Side-chain changes in a nanobody against a bacterial DUF2173 domain-containing protein

The nanobody covers a mixed surface of helix, strand and loop on its target, a bacterial DUF2173 domain-containing protein. Exposed backbone and nonpolar side chains lie there alongside charges of both signs.

Target sequence: MGLIRDLMAQPGVLAAGEYSYRGDRFSYEGNLTREMARMASIMCRATHMGVHMECDILGVFCPGCGLVPSRGWAVRGPRFSVCVMANFFCILENRDGVMNAVLKCMHESLDEVAIDMV

Starting nanobody: QWQLVESGGGLVQAGGSLRLSCTASGFTFSNFKMGWYRQTAGNEREWVAFITSRGSTNYADSVKGRFTISRDNAKNTVYLQMNSLKPEDTAVYYCATSYVSEDEYKEYWGQGTPVTVSS

In silico complex, binder last:
């Protein structure tokens, strides 16, 4: 899979990874401990399920608003941000332009690959 | 203890070439994204290039096409080949990396190696 490599090639990306939907496997590239990557994978997977539920609920109140199905989410911290799309996560610096470049990279790669899925 | 030591800097005429080296110790070098930065007097450090653990590279626009970053994991060394040097490339060059653990975010920098490009 080339997405992790493409993300790591973006300026301002600290790490990128992929977790299994069962939550029993993960892989990553980047300058963080394996334990941090494992925790990130677990938390991103759990948060992703919650985001889907929230978006489904909002979709009941706003049919056709374009929120469902959710494609991903991001959380902005004081120094770093996390972006998740599908089962991939990316940890990135809060510098100008980094988030937009990461989101574009993920969107282009996953939209092409995931078009034929459910 | 983690250590980065740069070498290869010096005085060179415009249009010339230099190769910088940065030797790492104290960590599993092959797993780390490594970068080169430079700093002129009175300014903030400027990113120059990085190379990922899988060998992907990226460059600042000001050096793209003239500089090449590479790594030799067997020697725990990252290189910066600088060609077609210009006076504006004059700076102290640093190799650096960063690391995130459960307890902290930390940056590791070498001591720097000065490069002077005369016209």
């Amino acid at each position: 899979m080339g997405l992790i490599r493409d993300l790591m090639a973006q300026p301002g990306v600290l790490a990128a990874g992929e977790y299994s939907y069962r939550g029993d496997r993960f892989s990553y590239e980047g300058n963080l401990t394996r334990e941090m990557a494992r925790m990130a994978s677990i938390m991103c997977r759990a948060t992703h399920m919650g985001v889907h539920m929230e978006c489904d609920i909002l979709g009941v109140f706003c049919p056709g608003c374009g929120l469902v199905p959710s494609r991903g989410w991001a959380v902005r911290g004081p120094r770093f941000s996390v972006c998740v799309m599908a089962n991939f996560f990316c940890i990135l610096e809060n510098r100008d332009g980094v988030m937009n470049a990461v989101l574009k990279c993920m969107h282009e790669s996953l939209d092409e690959v995931a078009i034929d899925m459910v | 203890q983690w250590q980065l030591v740069e070498s290869g800097g010096g005085l060179v005429q415009a249009g010339g070439s230099l190769r910088l080296s940065c030797t790492a110790s104290g960590f599993t070098f092959s797993n780390f994204k490594m970068g080169w930065y430079r700093q002129t007097a009175g300014n903030e450090r400027e990113w120059v290039a990085f190379i990922t653990s899988r060998g992907s590279t990226n460059y600042a626009d000001s050096v793209k096409g003239r500089f090449t970053i590479s790594r030799d994991n067997a020697k725990n060394t990252v290189y910066l080949q600088m060609n077609s040097l210009k006076p504006e490339d004059t700076a102290v060059y640093y190799c650096a990396t960063s690391y995130v653990s459960e307890d902290e975010y930390k940056e590791y920098w070498g001591q720097g190696t000065p490069v002077t490009v005369s016209s």

Numbering runs sequentially along each chain and follows no antibody scheme. Of the binder's three recognition loops, CDR1 meets target Met8, Val13 and Asn31, while CDR2 covers target Arg5, Met8 to Pro11, and Glu29. CDR3 follows the target loop from Asn31 to Thr33 and reaches Leu14, Glu35, Met36, Arg79 and Phe80. Every structure and every effect on binding here is a computational prediction, not a measurement.

1. The first step, p.Phe32Gln/p.Tyr105Leu, replaces a CDR1 ring resting against target Asn31 and a CDR3 ring lying against target Arg79 and Phe80. The pair is predicted to destabilize the complex, so the start remains the running best. The variant cannot be placed reliably on the target, leaving no contacts from which to assign blame.

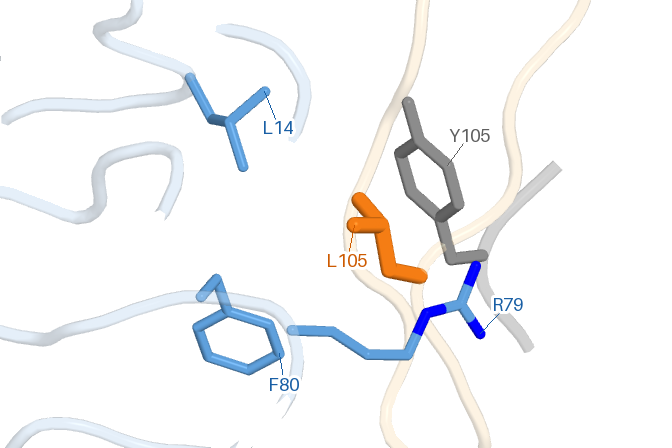
The p.Tyr105Leu change, with the old side chain gray, the new one orange, and target Leu14, Arg79 and Phe80 blue. Here and below, any dashes link polar atoms that lie close in one sampled model; some don't hold up in repeat predictions, and the text doesn't count them.

2. Made alone, p.Phe32Gln removes the ring beside target Asn31. Predicted binding is about the same, and the change is not kept. Glutamine still touches Asn31, binder Lys33 adds contacts with target Met8 and Gln10, and binder Glu107 pairs with target Arg79. This ring seems dispensable, which casts suspicion on p.Tyr105Leu in step 1.

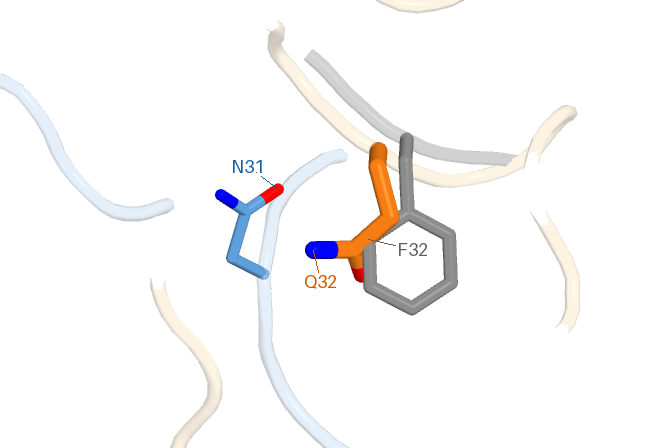
The p.Phe32Gln change beside target Asn31.

3. In CDR2, p.Arg54Lys alters an arginine that forms a salt bridge with target Glu29 and lies against the like-charged target Arg5. The result is a poorer predicted binder and is set aside. No dependable binding geometry emerges, so the cause is unclear, though positive charge alone seems insufficient here.

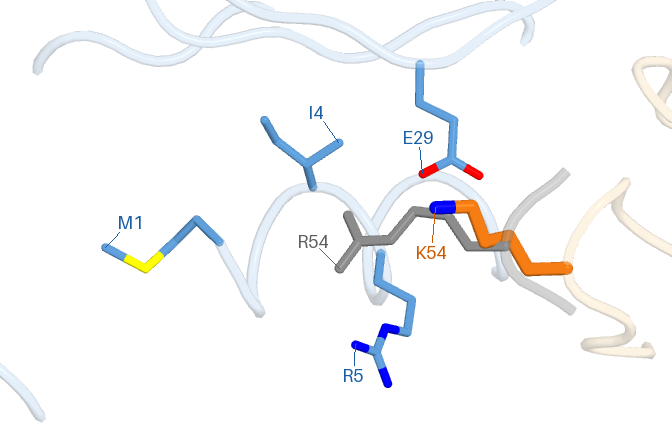
The p.Arg54Lys change with target Met1, Ile4, Arg5 and Glu29.

4. The CDR3 change p.Tyr99Met replaces a ring lying along target Asn31, Leu32 and Thr33. The modelled interface improves, making this the running best. Methionine retains the Leu32 and Thr33 contacts, while binder Lys33 gains contact with target Met8 and a hydrogen bond to the target Gln10 backbone. A flexible chain may fit this loop more easily than a bulky ring; the Lys33 gains are a weaker explanation, having also appeared in step 2.

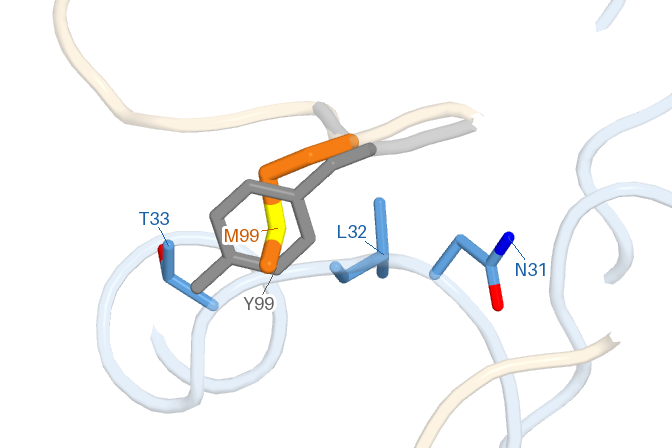
The p.Tyr99Met change along target Asn31, Leu32 and Thr33.

5. With p.Ser56Asp, an acid replaces a CDR2 serine that only grazes target Arg5 and Ala9. This is predicted to stabilize the complex and is carried forward. Aspartate settles against Arg5 in a salt bridge, which probably outweighs the loss of the hydrogen bond between binder Ser53 and target Glu29.

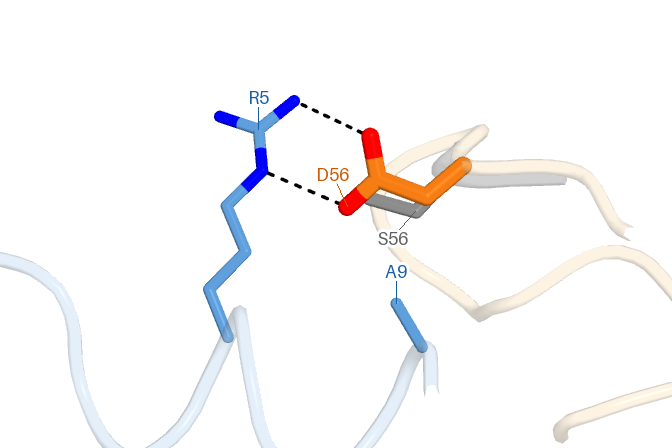
The p.Ser56Asp change near target Arg5 and Ala9.

6. Next, p.Val100Leu lengthens a CDR3 residue that touches target Leu32 and Met36 and makes backbone-to-backbone hydrogen bonds with target Asn31 and Thr33. The variant is a far better predicted binder and becomes the running best. Leucine preserves those contacts and also reaches target Leu14, while binder Glu107 gains a salt bridge with target Arg79. The larger side chain likely fills this hydrophobic patch more completely, shielding more nonpolar surface from water.

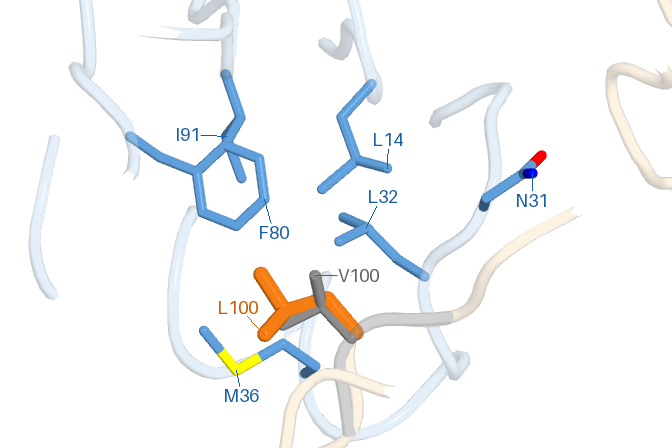
The p.Val100Leu change among target Leu14, Asn31, Leu32, Met36, Phe80 and Ile91.

7. The change p.Asn31Thr concerns the binder's own Asn31, in CDR1, which lightly brushes target Gly30 and Asn31. The modelled interface is essentially unchanged, and the running best stands. Threonine is just as peripheral, suggesting that neither side chain contributes much.

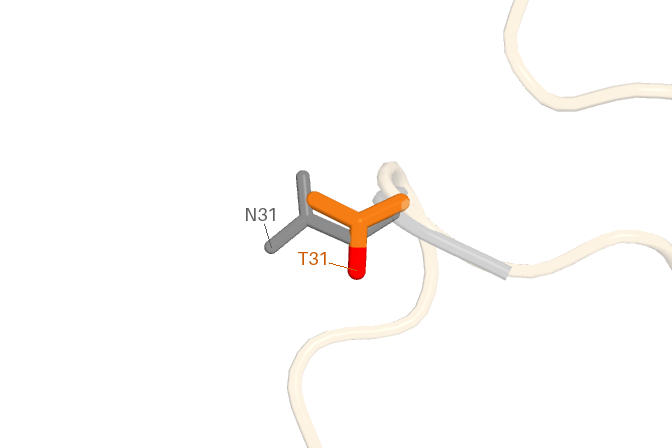
The binder's p.Asn31Thr change, with no target residue near enough to draw.

8. In CDR3, p.Tyr105Gln puts an amide in place of the ring against target Arg79 and Phe80. The modelled interface deteriorates, so tyrosine stays. Glutamine touches both residues and hydrogen-bonds to Arg79, but that bond apparently cannot replace a broad aromatic face, which generally suits arginine and phenylalanine neighbours.

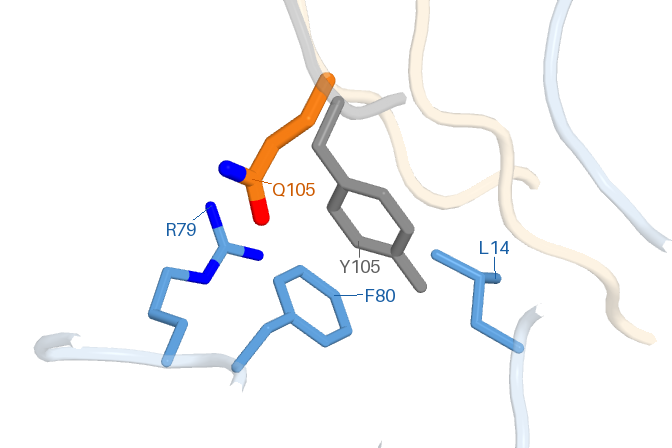
The p.Tyr105Gln change with target Leu14, Arg79 and Phe80.

9. The same tyrosine, still against target Arg79 and Phe80, becomes aliphatic in p.Tyr105Leu. This change is predicted to destabilize the complex and is dropped. Leucine touches target Leu14 and Arg79, bonding to the latter through its backbone, but loses Phe80. Binder Leu100 now reaches target Phe80 and Ile91, and binder Glu102 comes near the like-charged target Glu35. Hydrophobicity alone appears to be no substitute for the ring.

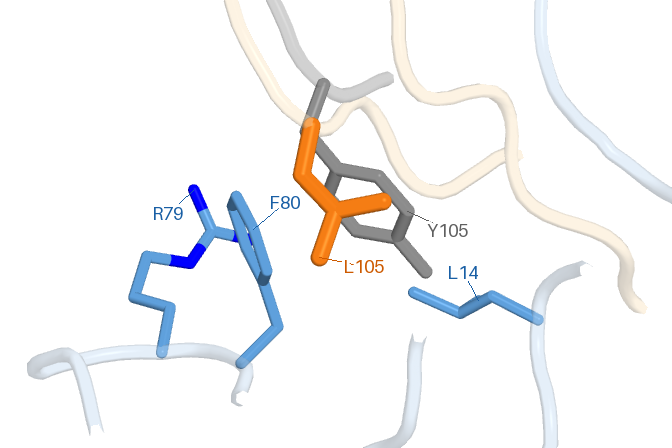
The p.Tyr105Leu change beside target Leu14, Arg79 and Phe80.

10. In CDR2, p.Thr52Ile enlarges a small polar residue in contact with target Met8. A poorer predicted binder results, and threonine is retained. Isoleucine still meets Met8, and binder Leu100 and Glu102 add contacts with target Ile91 and Met39, respectively. The contacts do not explain the decline; extra bulk or the missing hydroxyl may matter.

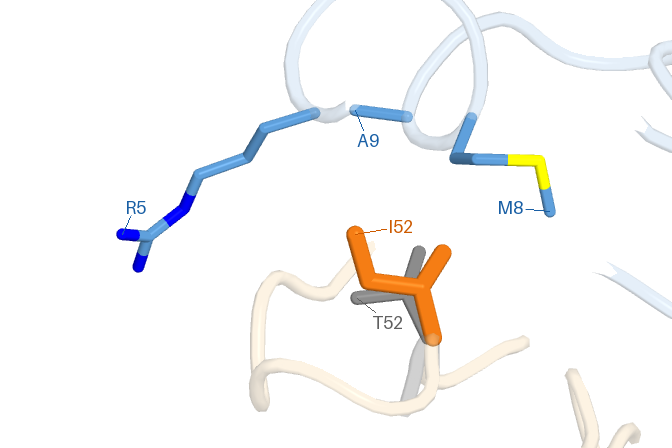
The p.Thr52Ile change near target Arg5, Met8 and Ala9.

11. With p.Tyr105Val, a short branched side chain replaces the ring against target Arg79 and Phe80. The modelled interface deteriorates sharply, and the change is discarded. Valine touches both residues, and binder Leu100 reaches target Ile91, but so small a side chain probably covers much less of this surface.

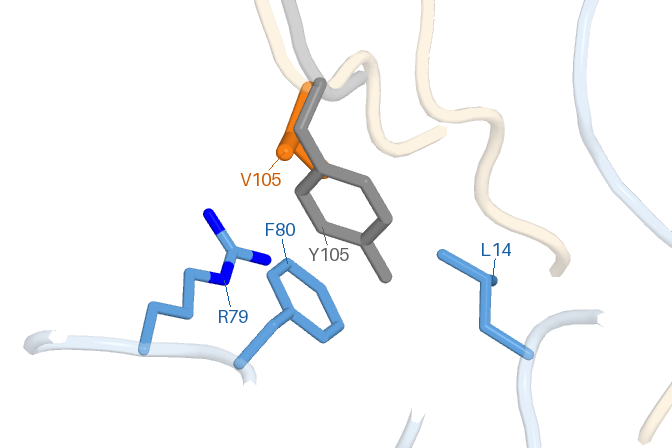
The p.Tyr105Val change with target Leu14, Arg79 and Phe80.

12. The pair p.Asn31Asp/p.Asp56Asn adds a charge at the fringe of target Gly30 and Asn31 and removes the one paired with target Arg5. Together they are predicted to destabilize the complex, and neither is kept. Binder Asp31 stays peripheral, while Asn56 touches Arg5 without a salt bridge. Binder Lys33 loses contacts with target Met8 and Gln10, and binder Arg54 no longer rests against Arg5, although binder Ser53 regains its bond to target Glu29. The missing salt bridge is a plausible cause, given step 5, but neither change is isolated.

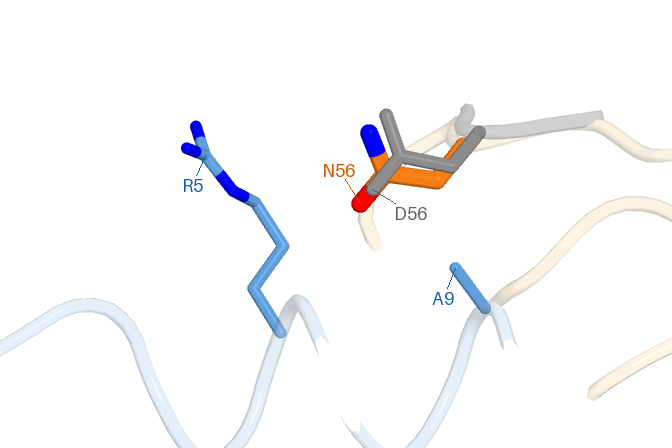
The p.Asp56Asn change near target Arg5 and Ala9.

13. The step p.Lys33Trp/p.Thr97Ser alters a CDR1 lysine that hydrogen-bonds to the backbone of target Met8, Gln10 and Val13, and a CDR3 threonine bonded to target Asn31. This is a far poorer predicted binder, so the running best holds. Both positions keep hydrogen bonds to Asn31, which tryptophan and binder Met99 now lean against. Tryptophan bonds to the target Leu14 backbone but loses the lysine's network. That loss is the likelier cause, although the serine may contribute.

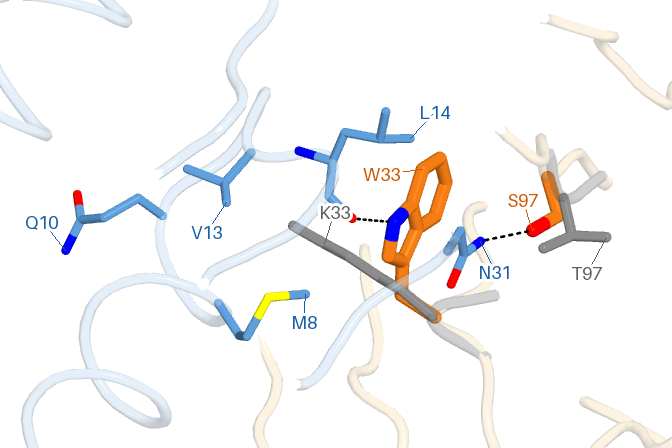
The p.Lys33Trp/p.Thr97Ser changes with target Met8, Gln10, Val13, Leu14 and Asn31.

14. The change p.Tyr105Phe removes only the hydroxyl from the ring against target Arg79 and Phe80. Predicted binding holds roughly level, and tyrosine remains. Phenylalanine keeps both contacts and adds target Leu14, while binder Leu100 reaches target Ile91. Set beside glutamine, leucine and valine, this suggests that the aromatic ring matters and the hydroxyl is optional.

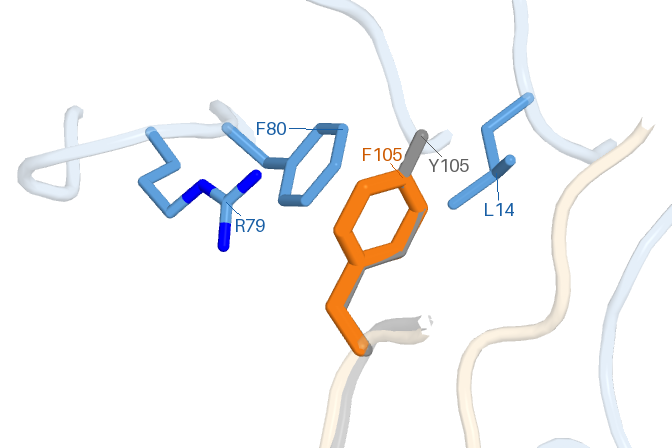
The p.Tyr105Phe change beside target Leu14, Arg79 and Phe80.

15. In CDR2, p.Arg54Gln neutralizes the arginine that pairs with target Glu29 and sits close to target Arg5. The modelled interface fares about the same, and arginine stays. Glutamine touches both, hydrogen-bonding to Glu29 and, through its backbone, to Arg5. These bonds and reduced repulsion may offset the lost salt bridge. Arginine and glutamine share a flat hydrogen-bonding tip that lysine lacks, which could explain step 3, though lysine is tested in a different background.

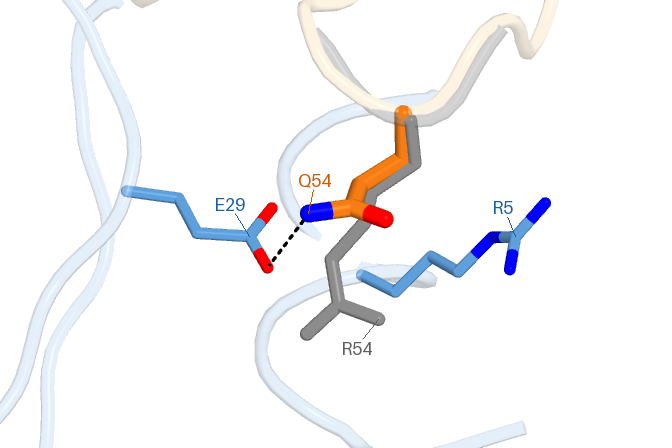
The p.Arg54Gln change with target Arg5 and Glu29.

16. The pair p.Glu102Arg/p.Glu104Gly replaces two CDR3 acids: Glu102 hydrogen-bonds to target Thr33 and lies against target Glu35, whereas Glu104 has no persistent target contact. The modelled interface improves, and both changes join the running best. Arg102 forms a salt bridge with Glu35, while Gly104 makes no lasting contact. Charge complementarity is a likely reason, but glycine could also help through loop flexibility or net charge, so the credit cannot be divided.

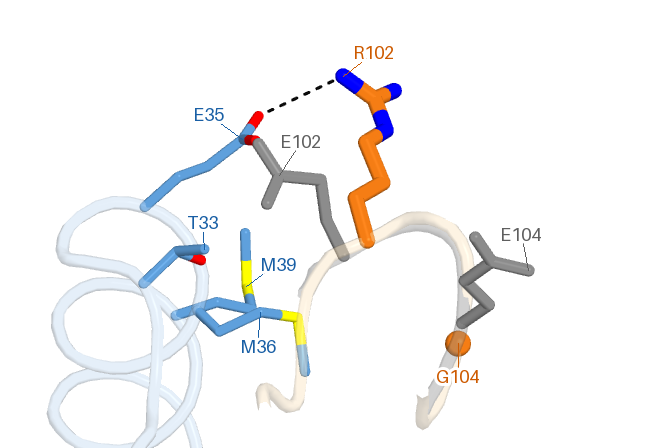
The p.Glu102Arg/p.Glu104Gly changes with target Thr33, Glu35, Met36 and Met39.

The best design overall carries p.Ser56Asp/p.Tyr99Met/p.Val100Leu/p.Glu102Arg/p.Glu104Gly. It is a far better predicted binder than the start, and its interface is modelled with confidence.

Final nanobody: QWQLVESGGGLVQAGGSLRLSCTASGFTFSNFKMGWYRQTAGNEREWVAFITSRGDTNYADSVKGRFTISRDNAKNTVYLQMNSLKPEDTAVYYCATSMLSRDGYKEYWGQGTPVTVSS

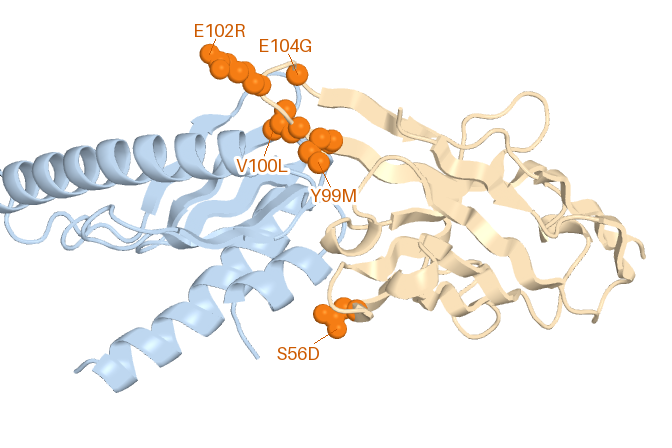
The whole final complex, with the target pale blue, the binder pale orange, and side chains that differ from the start as orange spheres.

Against this target, the predictions favor a CDR3 that pairs its backbone with target Asn31 and Thr33 and covers the nearby nonpolar surface. That means leucine at binder position 100 against target Leu14, Leu32 and Met36, flexible methionine at 99, and an aromatic ring at 105 against target Arg79 and Phe80. Around this core they favor complementary charges: binder Asp56 facing target Arg5, and binder Arg102, tested only with Gly104, facing target Glu35. Binder Lys33 appears to anchor the target backbone, and threonine suits position 52.

In the models, the binder tolerates threonine at 31 and glutamine at 32 or 54. The predictions argue against non-aromatic residues at 105, isoleucine at 52, lysine at 54, and the pairs p.Asn31Asp/p.Asp56Asn and p.Lys33Trp/p.Thr97Ser.